The target is a colicin D domain-containing protein from Actinomycetes.

Target sequence, possibly a single domain of the protein: MHAADFGVSGPYNKANGQAFIGAVERFMKSPGAIQVRGTFRGQDAIHYVDPDTGLHASFAANGPSVGEYLGGWKSGGDQLTYLLQQGKL

Starting minibinder sequence: MILFKLSKRRHKRLLKLGLSDAVIERFFAQYFLKSSGLPVSEIDRFRFRIFIDENGEPWLRVTE

A model of the two together, with the target as the first chain:
Amino acid sequence: MHAADFGVSGPYNKANGQAFIGAVERFMKSPGAIQVRGTFRGQDAIHYVDPDTGLHASFAANGPSVGEYLGGWKSGGDQLTYLLQQGKL
Amino acid sequence: MILFKLSKRRHKRLLKLGLSDAVIERFFAQYFLKSSGLPVSEIDRFRFRIFIDENGEPWLRVTE
Repeated sequence: MHAADFGVSGPYNKANGQAFIGAVERFMKSPGAIQVRGTFRGQDAIHYVDPDTGLHASFAANGPSVGEYLGGWKSGGDQLTYLLQQGKL
Repeated sequence: MILFKLSKRRHKRLLKLGLSDAVIERFFAQYFLKSSGLPVSEIDRFRFRIFIDENGEPWLRVTE
């Protein structure tokens, strides 16, 4: 889990878990986040990505787990380019 | 026809990442939709073209 990339630090507990969910939701709604369709480790996904910071949050795009959070972190360099150009993680 | 002013810094950053012109144009289309209060699903309702004006400033030409 990359909670610090979303501004959440400290131990795993209920309060920090709720803060993390909130931070991801605020990121998805932020003006800098754009959607990129693609895959996450072979699973169809939609990525919310801020190209200025490299932050992303990815969600299942279809199937029984649709809408489920798959992961997110701050990308840079070639990983960010690959994500933005190809939509693959 | 709408002319939507683009961030020069963001345009340069996306170019520096090595993204194709088509990908960059589609990303700026999303910024236009967000600024207009429209969902991303409306993106195919419009045609988009990036151009650079005489002062070097980037714009998005938006037509329906």

All structures and binding outcomes described here are computed predictions rather than measurements.

Trial 1 makes the substitution R47K in the binder's second strand, and it is predicted to weaken binding. R47 has no steady contact with the target, yet with lysine the binder cannot be placed reliably. The contacts do not explain the loss, and the starting design remains the running best.

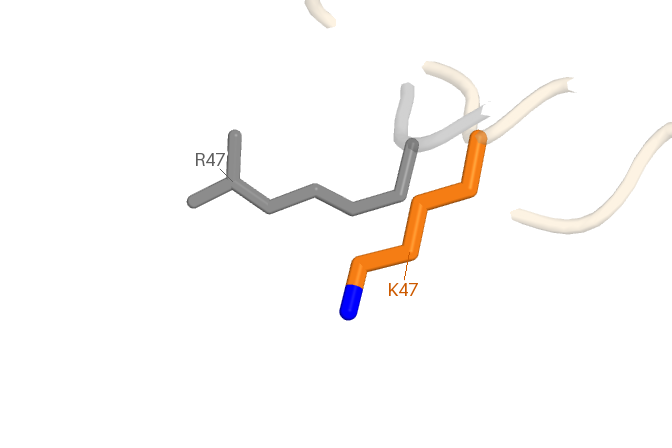
Close-up of R47K, with the old side chain gray and the new one orange; target residues, blue in close-ups, are too distant to appear here. Each close-up shows one of several predicted models, with close polar atoms joined by dashes; some don't hold up in repeat predictions, and the text doesn't count them.

Trial 2, R13H in the binder's first helix, is expected to enhance affinity greatly. Arginine lies against target loop residues P51 and D52 and hydrogen-bonds to the backbone of both, whereas histidine keeps only the bond to P51. Losing contacts does not itself explain a gain, but a shorter, less flexible side chain may be less costly to hold in place. R13H is carried forward.

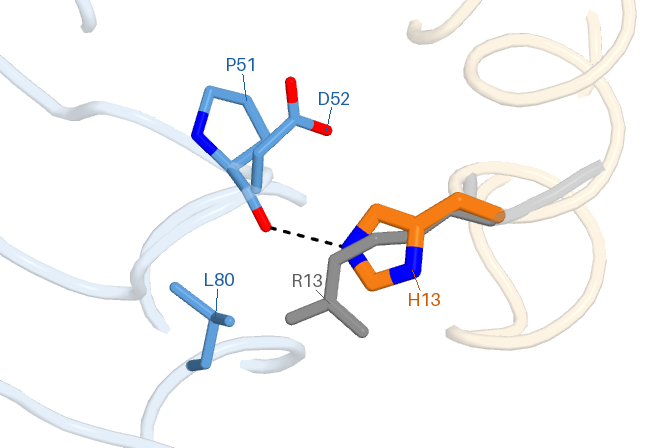
R13H with target residues P51, D52 and L80.

With I24K in the second helix, the design in trial 3 is expected to be a much weaker binder than the running best. Neither residue steadily touches the target, so the cause is probably indirect: a charge in place of a hydrophobic side chain may disturb the binder's own packing. I24 stays.

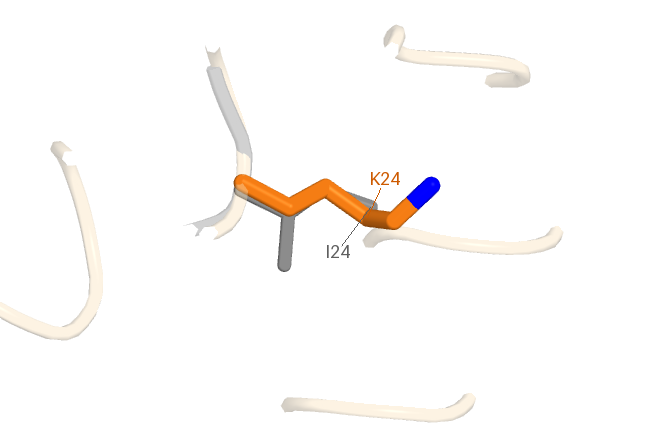
I24K, with no target residue near enough to draw.

Trial 4 returns to the first helix with H13I, which is predicted to be very harmful. Isoleucine's side chain cannot replace the hydrogen bond from histidine to the backbone of target P51, and no dependable bound arrangement emerges. Arginine and histidine both make that bond, suggesting that this position needs a donor. H13 is kept.

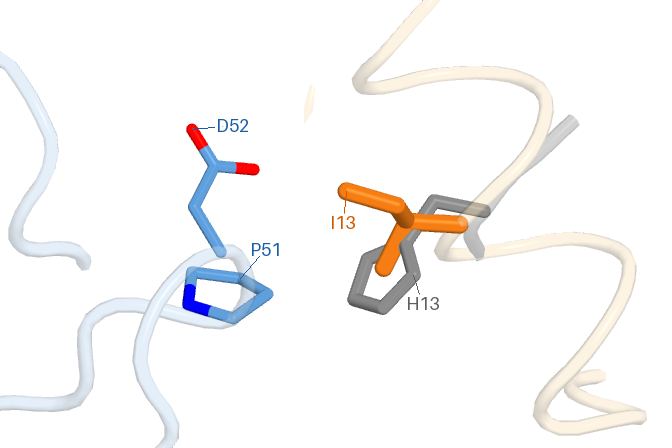
H13I beside target residues P51 and D52.

In trial 5, A29G in the second helix is expected to reduce affinity sharply. Neither alanine nor glycine has a lasting target contact that would account for this. Glycine's flexible backbone generally destabilizes helices, so it may loosen the one that presents the binder's Q30 and Y31 to the target. Alanine is retained.

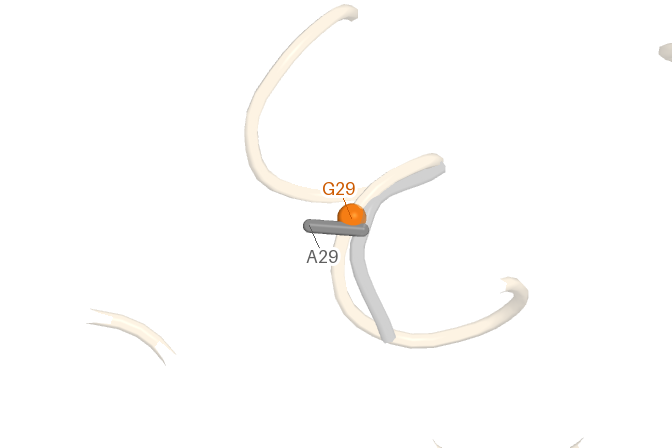
A29G, with no target residue within drawing range.

Trial 6 changes the next residue, Q30L, and is predicted to weaken binding greatly. Glutamine rests against target strand residues I34 and Q35 and hydrogen-bonds to the backbone of Q35. With leucine, the binder's placement becomes uncertain, plausibly because a nonpolar side chain cannot supply that bond. The running best keeps Q30.

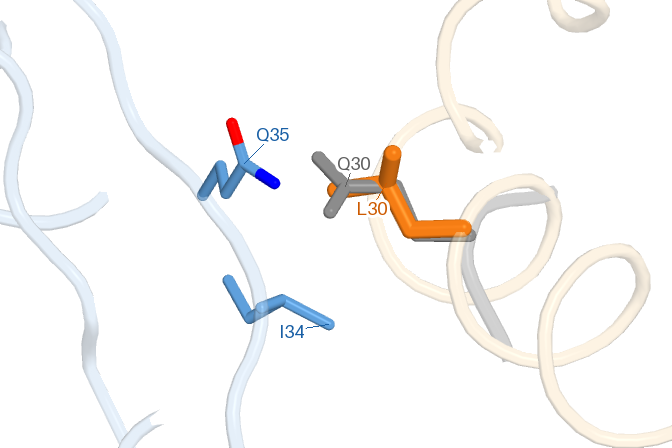
Q30L overlaid on the earlier design's pose, with target residues I34 and Q35.

R10S, in the first helix, is tested in trial 7 and is predicted to be very harmful. Arginine forms a salt bridge with target D52, while the serine variant has no convincing bound structure. Serine is short and uncharged, so loss of the charge pair is the likely cause. The substitution is dropped.

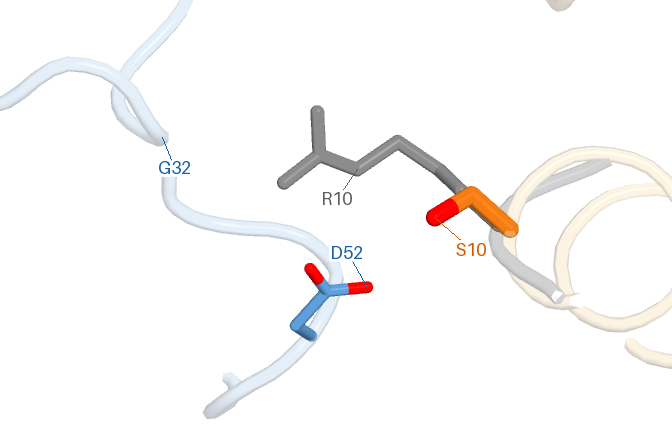
R10S overlaid on the earlier design's pose, with target residues G32 and D52.

Trial 8 introduces F27W in the second helix, and the result is expected to be a far weaker binder. Phenylalanine sits on a hydrophobic patch formed by target I34, V36 and L84. With tryptophan, the complex cannot be modelled reliably, perhaps because the larger ring crowds this patch. F27 stays in the running best.

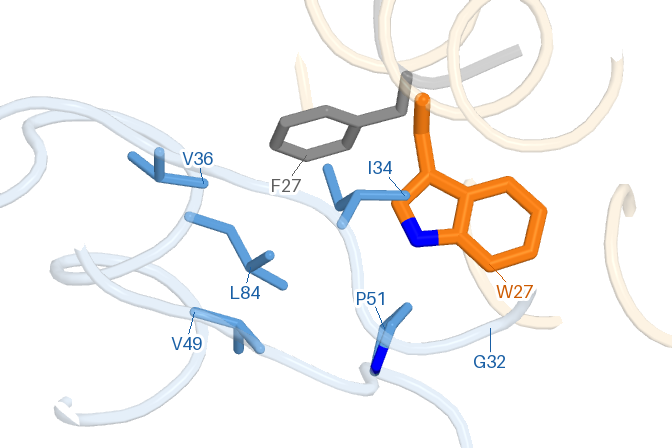
F27W among target residues including I34, V36, P51 and L84.

In trial 9, R10Y is expected to reduce affinity greatly. The salt bridge to target D52 is no longer possible, and the binder again lacks a well-defined position. Since both small serine and large tyrosine fare badly, the missing property appears to be positive charge rather than bulk. R10 is retained.

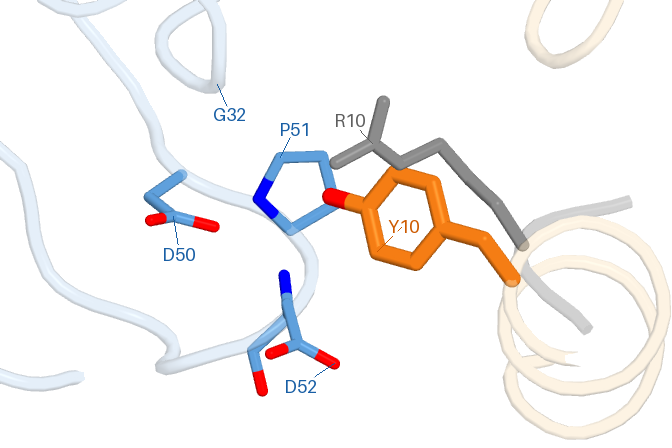
R10Y with target residues G32, D50, P51 and D52.

Trial 10, Y31M in the second helix, is predicted to weaken binding severely. Tyrosine covers target G32 and I34 and hydrogen-bonds to the backbone of G32, whereas the methionine variant has no trustworthy fit to the target. Methionine lacks both the ring and the hydroxyl, so this trial cannot say which matters. Y31 stays.

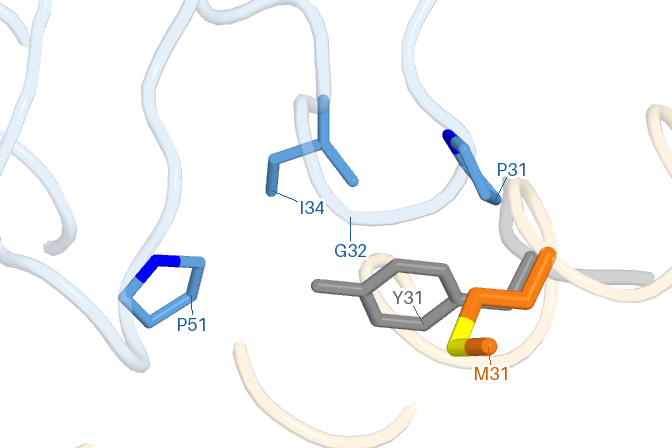
Y31M with target residues P31, G32, I34 and P51.

Trial 11 introduces F27I, and the design is expected to be a much stronger binder. Where phenylalanine presses against target I34, V36 and L84, isoleucine only grazes I34, P51 and L84, so added contact at this position is not the explanation. The order of isoleucine, then phenylalanine, then tryptophan suggests that a smaller hydrophobic side chain lets the surrounding interface settle more comfortably. F27I joins R13H in the running best.

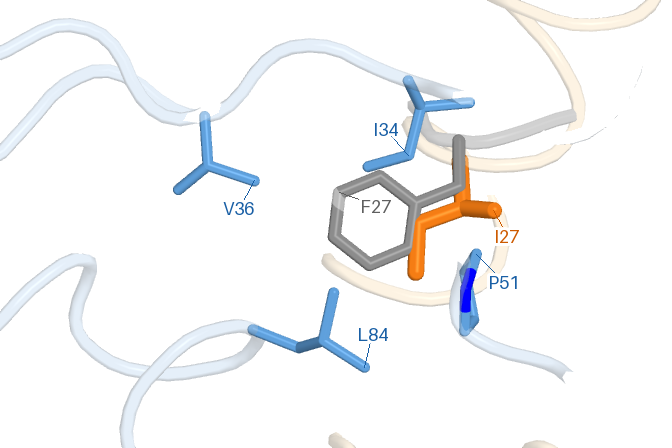
F27I among target residues I34, V36, P51 and L84.

In trial 12, Q30N is expected to reduce affinity. Asparagine preserves the contact with target I34 and the hydrogen bond to the backbone of target Q35, but no longer nestles against Q35. Elsewhere, binder I27 settles onto target I34 and binder K34 gains a hydrogen bond to the backbone of target M28, while binder S20 loses one to target Q85. Keeping an amide may explain why asparagine costs less than leucine, though glutamine's longer reach seems to fit best. Q30 is kept.

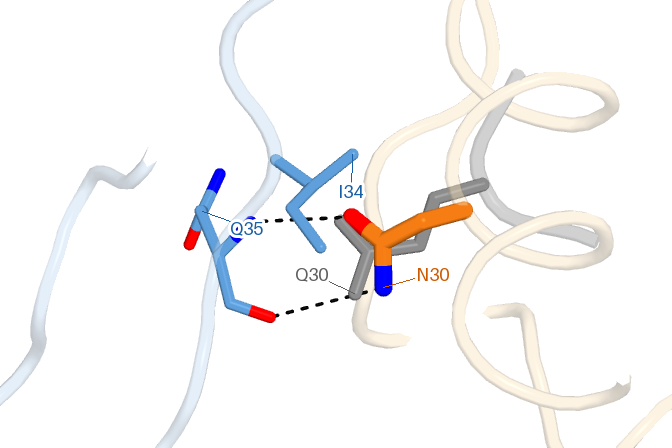
Q30N beside target residues I34 and Q35.

Y31F, the substitution in trial 13, is predicted to be harmless, with no clear gain. Phenylalanine loses the hydrogen bond to target G32 but still covers G32 and I34. It also meets target P51, with which binder L14 loses contact. Set beside Y31M, this suggests that the aromatic ring matters more than the hydroxyl. The running best retains tyrosine.

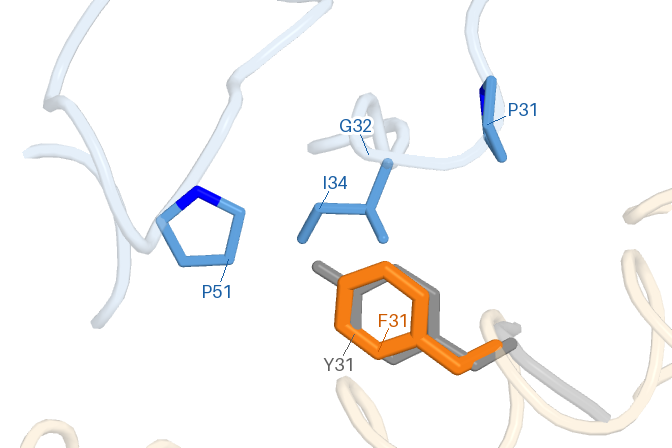
Y31F with target residues P31, G32, I34 and P51.

Trial 14 places L19M in the loop between the binder's first two helices and is predicted to be very harmful. Both side chains lie against T81, L84 and Q85 on a target helix, but with methionine the neighboring binder residue S20 loses a hydrogen bond to Q85. Branched leucine may hold the loop in better position than flexible methionine, although so small a change in contacts may not explain the whole loss. L19 stays.

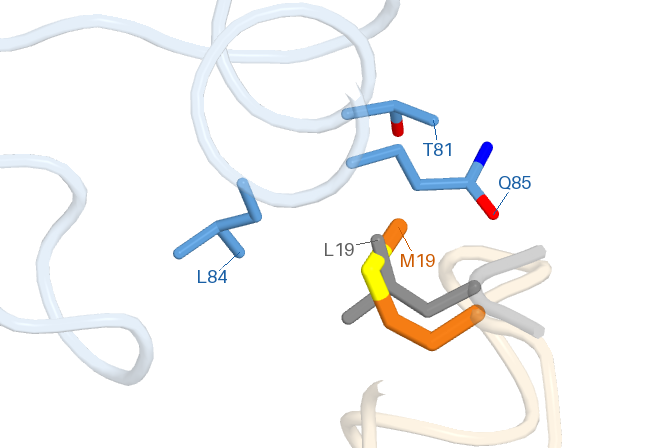
L19M with target residues T81, L84 and Q85.

In trial 15, R9K in the first helix is expected to leave affinity about the same. R9 forms a salt bridge with target D52 in the running best, while lysine makes no persistent target contact. This bridge appears dispensable, perhaps because binder R10 also pairs with D52. The substitution is not adopted.

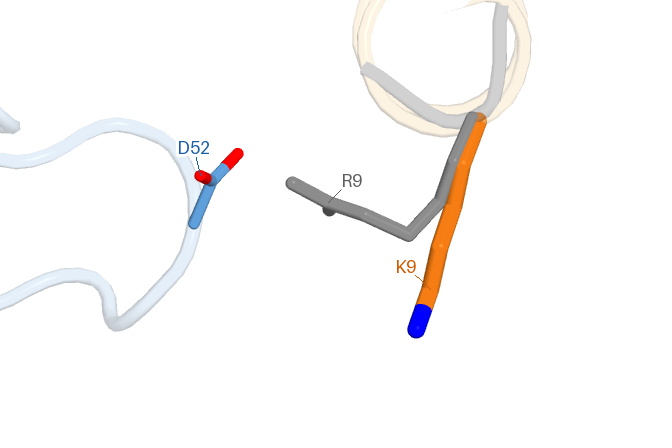
R9K with target residue D52.

Trial 16 tests R10K, which is predicted to be harmless, leaving binding essentially unchanged. Lysine keeps arginine's salt bridge to target D52, and binder I27 gains firmer contact with target I34. The contrast with serine and tyrosine supports the inference that positive charge is what counts here. The running best keeps R10.

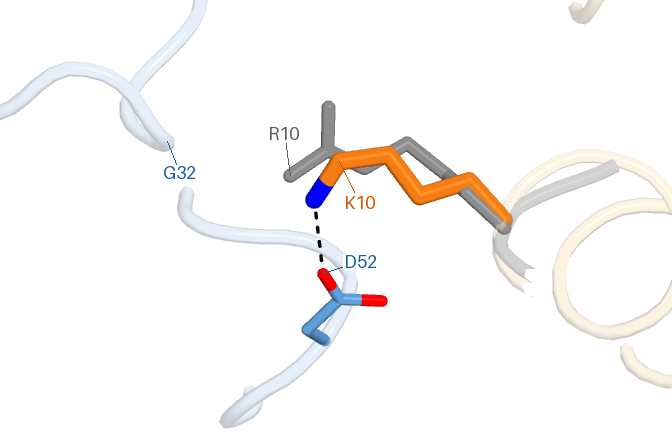
R10K with target residues G32 and D52.

The best design overall is R13H/F27I, which is expected to be a much stronger binder than the starting design and has a confidently predicted interface.

Final sequence: MILFKLSKRRHKHLLKLGLSDAVIERIFAQYFLKSSGLPVSEIDRFRFRIFIDENGEPWLRVTE

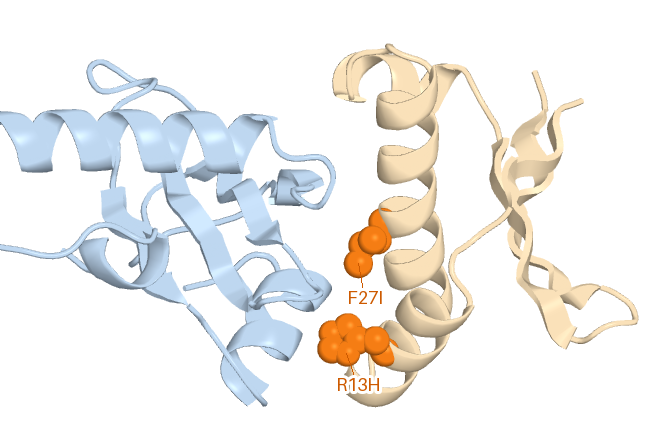
The whole final complex, with the target pale blue, the binder pale orange and the R13H/F27I side chains as orange spheres.

Against this target, the predictions favor a binder that engages three areas. At the target's P51–D52 loop, they favor arginine or lysine at binder position 10 and a compact hydrogen-bond donor, histidine, at 13. Along target residues S30 to Q35, they favor glutamine at binder position 30 and tyrosine or phenylalanine at 31. Against the target helix bearing T81, L84 and Q85, they favor leucine at binder position 19, with the hydrogen bonds of binder S20 intact. Between these areas, binder position 27 does best with a modest hydrophobic side chain, isoleucine. Binder L14, L17, V23, K34 and V40 also make modelled contacts, but their preferences, like those of S20, are untested.

In the binder, the predictions disfavor a neutral residue at 10, a nonpolar one at 13 or 30, a shorter amide at 30, a bulky ring at 27 and methionine at 19 or 31. They also favor keeping I24, A29 and R47, where the substitutions tried are expected to reduce affinity even though these residues make no steady contact with the target.